The binder, an antibody Fv, covers two helical stretches and their connecting loop on a metal-dependent phosphohydrolase from Denitromonas halophila. This surface mixes small hydrophobic side chains with aromatic and charged ones.

Target: MIDAAIWFHDAIYNPTRRDNEARSADLATEYLSGIGWSDDACRRVASLIQMTAKHAAPPGDYDAALLMDLDLSILAAEPSAYDDYVDRIRREYAHVSDDVFGAGRQAFITHLLARTHIYATPALFEAWEGLARRNLERERRVLTGGGYA

Starting binder: VH: QVQLVQSGAEVKKPGASVKVSCKASGYNFDDYFMSWVRQAPGQGIEWMGWIIPLIGKTNYAQKVQGRVTMTTDRSTSTAYMDLRSLRSDDTAVYYCARLVVPIDIDKNYPDGFDVWGQGTTVTVSS VL: DVVMTQSPLSLPVTLGQPASISCRSSQSLLNRFGYTFLNWFQQRPGQSPRRLIYKVSNRDSGVPDRFSGSGSGTDFTLKISRVEAEDVGFYYCMQSRYKRYTFGGGTKVEIK

All structures and binding outcomes here are computed, not measured. H: and L: mark the binder's heavy and light chains, each numbered sequentially, and unprefixed residues belong to the target. The baseline is the best design so far.

## Variant 1

H:Phe33 rests against Val100, Ala103 and Gly104, H:Asp104 makes a backbone hydrogen bond with Tyr93, and H:Asn108 grazes His95. With H:Phe33→Leu, H:Asp104→Glu and H:Asn108→Asp, is predicted binding up, down or flat?

Flat, so the baseline stays. The pose shifts: H:Leu33 keeps only Ala103, H:Glu104 just brushes Tyr93, and H:Asp108 has no lasting contact. H:Tyr109 picks up His95 and Val96, perhaps offsetting these and other losses.

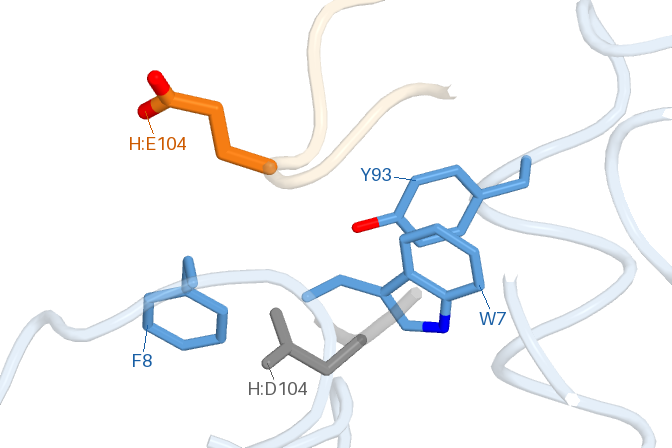
H:Asp104→Glu near Trp7, Phe8 and Tyr93, with the old binder laid onto the new pose, the old side chain gray, the new one orange and the target blue. Dashes in these pictures mark polar contacts in a single prediction; the text goes by what most predictions agree on, which may be fewer bonds.

## Variant 2

H:Ile52 lies against Ala103. Is H:Ile52→Phe a predicted improvement or a regression?

An improvement, and it becomes the baseline. The ring reaches both Ala103 and Ala107. Alanines leave a helix surface low and open, which probably suits a broad, flat side chain.

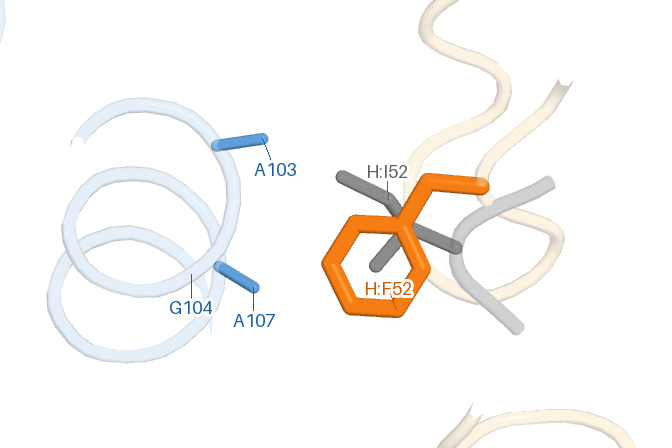
H:Ile52→Phe beside Ala103, Gly104 and Ala107.

## Variant 3

H:Pro102 contacts Val96, L:Tyr35 covers Ala94 and His95, and L:Lys99 meets Asp99 through packing and a backbone hydrogen bond. Do H:Pro102→Ile, L:Tyr35→Lys and L:Lys99→Arg give tighter predicted binding?

No, it is far weaker, and no reliable complex emerges. Losing proline's rigidity or tyrosine's ring could matter, but the effects cannot be separated.

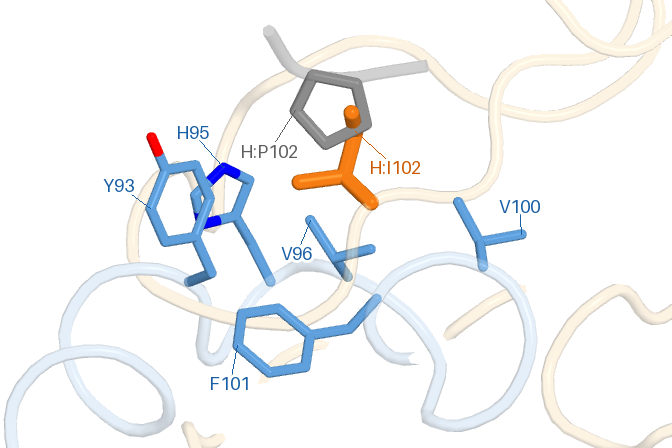
H:Pro102→Ile laid onto the earlier pose, near Tyr93, His95 and Val96.

## Variant 4

H:Val100 has no consistent contact with the target. Does H:Val100→Lys damage the modelled interface?

No, it likely benefits binding, and it is carried forward. The lysine only skims the target's Val100, while H:Tyr109 gains His95 and Val96 and H:Val101 loses its packing. The benefit may come indirectly from a resettled loop.

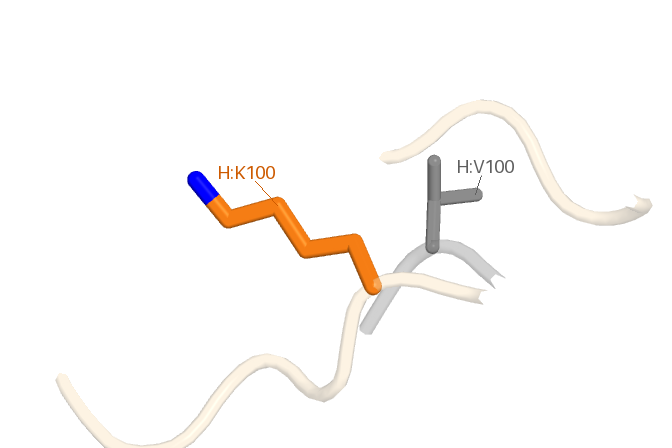
H:Val100→Lys, with no target residue close enough to draw.

## Variant 5

H:Ile55 leans on Gln106 and Ala107, H:Val101 lightly touches Val100 and Gly104, and H:Pro102 sits against Tyr93 and Val96. Do H:Ile55→Ser, H:Val101→Ile and H:Pro102→Trp send predicted binding up, down or neither?

Sharply down, with no dependable pose. Serine gives up hydrophobic surface and tryptophan may crowd the loop, though neither is tested alone.

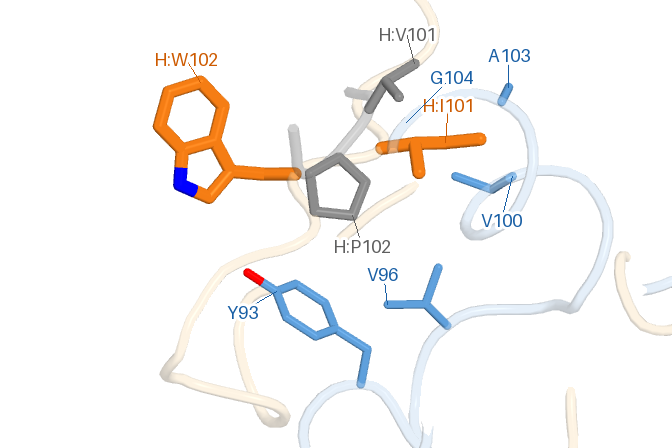
H:Pro102→Trp and H:Val101→Ile laid onto the earlier pose, near Tyr93, Val96 and Val100.

## Variant 6

H:Asp104 has its backbone hydrogen bond with Tyr93. Is H:Asp104→Glu alone a computed improvement or a regression?

A large regression, leaving the binder's placement uncertain. The charge is unchanged, so the extra length may disturb the loop. Variant 1 tolerates this substitution, but on another baseline, with two companions and a shifted pose, so its cost seems to depend on context.

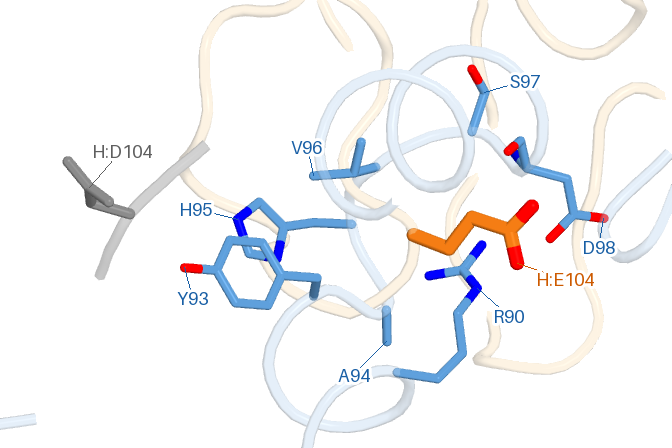
H:Asp104→Glu laid onto the earlier pose, near Tyr93, Ala94 and His95.

## Variant 7

H:Ile105 grazes Ile2 and Tyr93, and L:Arg97 grazes Ser97. L:Arg32 forms a salt bridge with Asp98 but lies near the like-charged Arg90. Is the variant with H:Ile105→Ala, L:Arg32→Phe and L:Arg97→Glu expected to bind more tightly?

No, far more weakly, and it finds no convincing pose. Removing two arginines near the acidic Asp98 and Asp99 may cost more than relieving the repulsion from Arg90 gains.

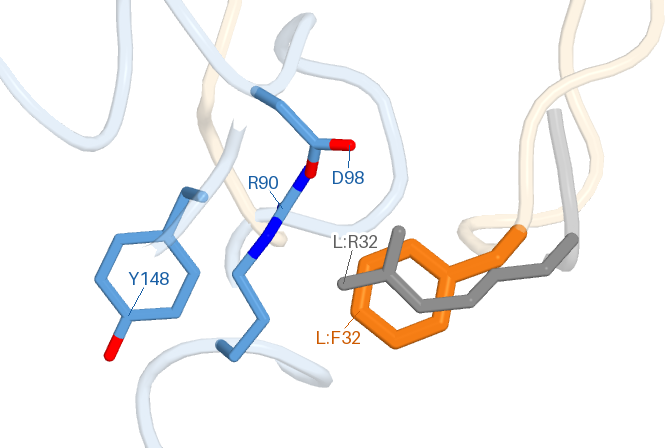
L:Arg32→Phe laid onto the earlier pose, near Arg90, Asp98 and Tyr148.

## Variant 8

L:Phe33 lies across Arg90 and Ala94. Does L:Phe33→Val harm the predicted interface?

Yes, binding likely suffers badly, and the complex becomes uncertain. Valine is hydrophobic too, but probably too short to replace a ring stretched along an arginine side chain.

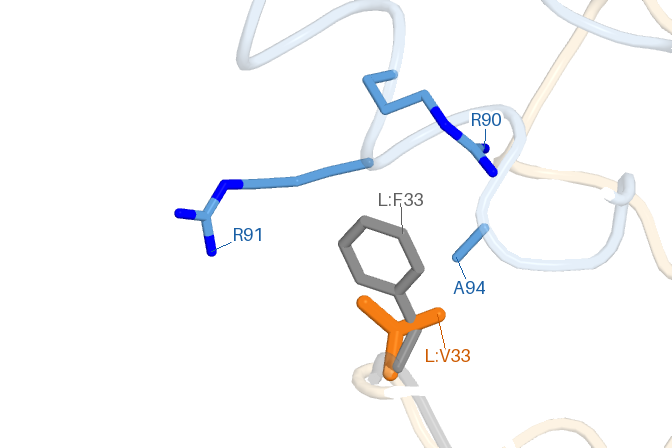
L:Phe33→Val laid onto the earlier pose, near Arg90, Arg91 and Ala94.

## Variant 9

H:Pro102 contacts Tyr93 and Val96, H:Lys107 brushes Glu92 and His95, and L:Arg32 pairs with Asp98. With H:Pro102→Gln, H:Lys107→Asn and L:Arg32→Tyr, does computed binding rise, fall or hold?

It falls steeply, with no trustworthy pose. The variant gives up a loop-stiffening proline and two positive charges near acidic residues, and any of these could be responsible.

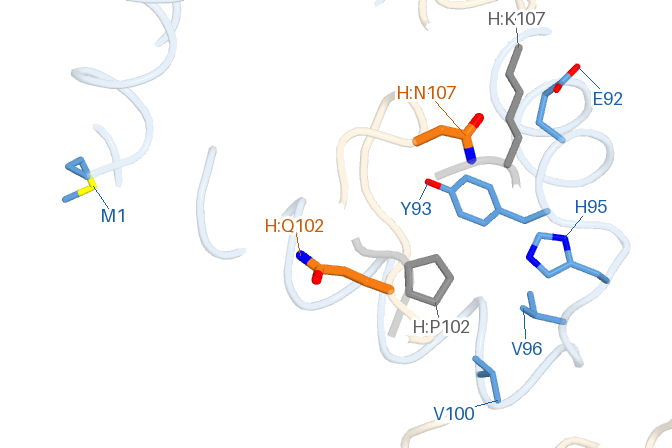
H:Pro102→Gln and H:Lys107→Asn near Glu92, Tyr93, His95 and Val96.

## Variant 10

H:Leu54 rests on Ala107. Is H:Leu54→Asp predicted to be a step forward or back?

Forward, and it joins the baseline. The aspartate hydrogen-bonds to His111. At this edge of the site, a polar partner for histidine appears to be worth more than a hydrophobic contact with alanine.

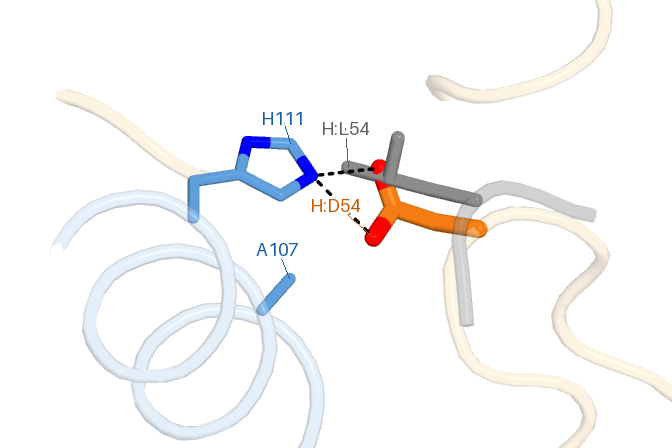
H:Leu54→Asp beside Ala107 and His111.

## Variant 11

H:Phe52 spans Ala103 and Ala107. Does H:Phe52→Val tighten predicted binding?

No, it is much weaker. Valine hardly reaches Ala103 and loses Ala107, and new contacts from H:Trp50 and H:Lys57 to Ala103 do not compensate. Together with variant 2, this suggests that the position rewards size and reach.

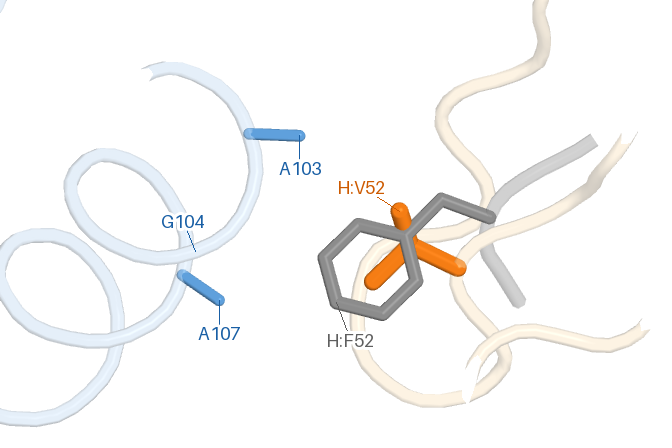
H:Phe52→Val beside Ala103, Gly104 and Ala107.

## Variant 12

H:Phe33 covers Val100 and Ala103, H:Leu99 skims Val100, and H:Pro102 meets Tyr93 and Val96. Do H:Phe33→Asp, H:Leu99→Met and H:Pro102→Ile damage the computed interface?

Yes, binding likely suffers severely, and no credible pose remains. A charge against a nonpolar patch is a plausible cause, but so is the loss of proline.

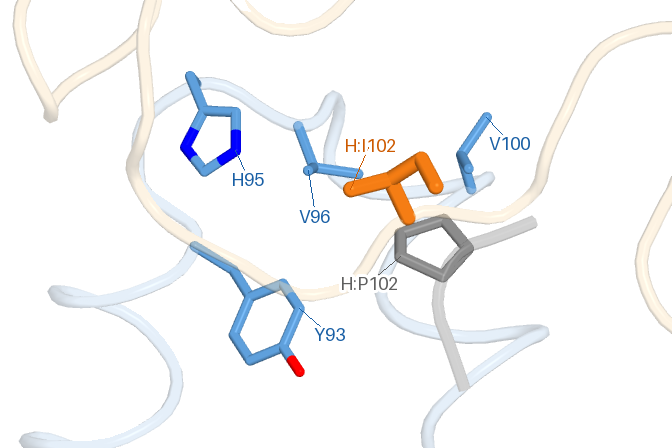
H:Pro102→Ile laid onto the earlier pose, near Tyr93, Val96 and Val100.

## Variant 13

L:Phe37 sits against His95, Val96 and Ser97. With L:Phe37→Asp, is predicted binding up, down or flat?

Far down. Aspartate only brushes His95 and Ser97. H:Pro102 also loses Tyr93, and H:Tyr109 loses His95 and Val96, so the ring seems to support heavy-chain packing as well as its own.

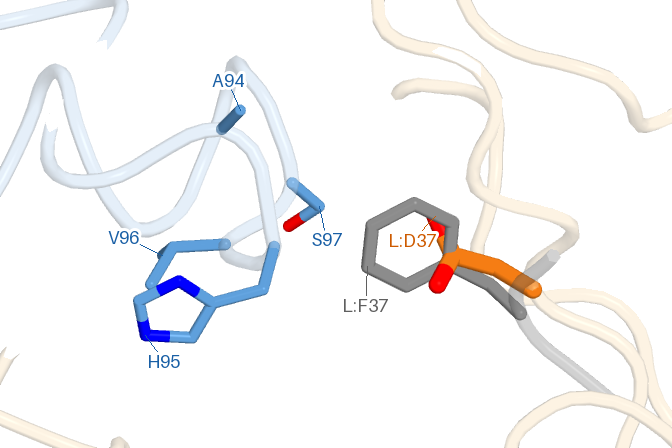
L:Phe37→Asp beside His95, Val96 and Ser97.

## Variant 14

H:Ile103 grazes Tyr93, and L:Ser96 grazes Ser97. H:Ile105 contacts Glu92 and Tyr93, with a backbone hydrogen bond to the latter. Do H:Ile103→Lys, H:Ile105→Pro and L:Ser96→Thr make a predicted improvement or a regression?

An improvement, and all three are kept. H:Lys103 now makes a backbone hydrogen bond with Tyr93, H:Pro105 retains the packing without that bond, and L:Thr96 still just touches Ser97. H:Lys107 settles against His95 as L:Lys55 loses its packing there. Proline may steady the loop, but the credit belongs to the set.

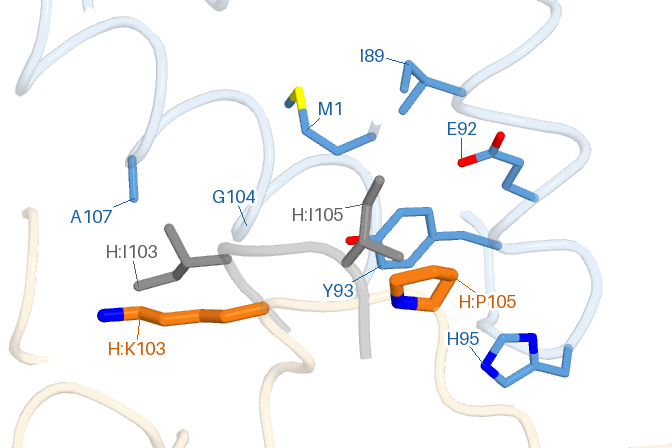
H:Ile105→Pro and H:Ile103→Lys near Glu92, Tyr93 and His95.

## Variant 15

L:Asn31 hydrogen-bonds to the backbone of Ala94, L:Tyr35 covers Ala94 and His95, and L:Thr96 skims Ser97. Do L:Asn31→Ser, L:Tyr35→Asp and L:Thr96→Tyr tighten modelled binding?

No, it is essentially unchanged, and the baseline stands. L:Ser31 loses the hydrogen bond, L:Asp35 keeps only His95, and L:Tyr96 remains marginal. New contacts may balance this: L:Tyr101 hydrogen-bonds to Asp99, and H:Leu99 meets Val100.

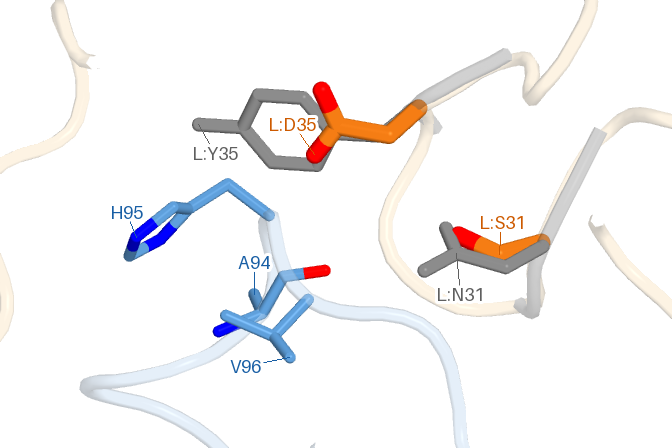
L:Tyr35→Asp and L:Asn31→Ser near Ala94, His95 and Val96.

## The resulting design

Variant 14 is the best overall, with a confidently modelled interface and far better predicted binding than the start. It carries H:Ile52→Phe, H:Leu54→Asp, H:Val100→Lys, H:Ile103→Lys, H:Ile105→Pro and L:Ser96→Thr.

Final binder: VH: QVQLVQSGAEVKKPGASVKVSCKASGYNFDDYFMSWVRQAPGQGIEWMGWIFPDIGKTNYAQKVQGRVTMTTDRSTSTAYMDLRSLRSDDTAVYYCARLKVPKDPDKNYPDGFDVWGQGTTVTVSS VL: DVVMTQSPLSLPVTLGQPASISCRSSQSLLNRFGYTFLNWFQQRPGQSPRRLIYKVSNRDSGVPDRFSGSGSGTDFTLKISRVEAEDVGFYYCMQTRYKRYTFGGGTKVEIK

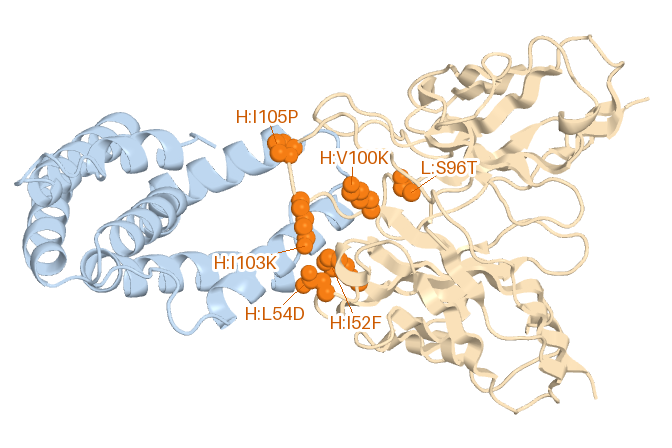
The final complex, with the target pale blue, the binder pale orange and the side chains that differ from the start as orange spheres.

## What this target wants

The predictions favor aromatic rings at three positions: H:52 over Ala103 and Ala107, L:33 over Arg90 and Ala94, and L:37 over His95, Val96 and Ser97. They also favor aspartate at H:54 as a partner for His111, and lysine at H:100, whose effect seems indirect.

The heavy-chain loop grips Glu92 through Val96 by packing and backbone hydrogen bonds, and it fares best with H:Pro102, H:Lys103, H:Asp104 and H:Pro105. Every variant that replaces H:Pro102 or L:Arg32 does far worse in prediction, though always alongside other substitutions, so keeping them is a precaution. L:Asn31 and L:Tyr35 appear more flexible.

The predictions argue against shrinking H:Phe52 or L:Phe33 to valine, putting aspartate at L:37, or lengthening H:Asp104 to glutamate on its own.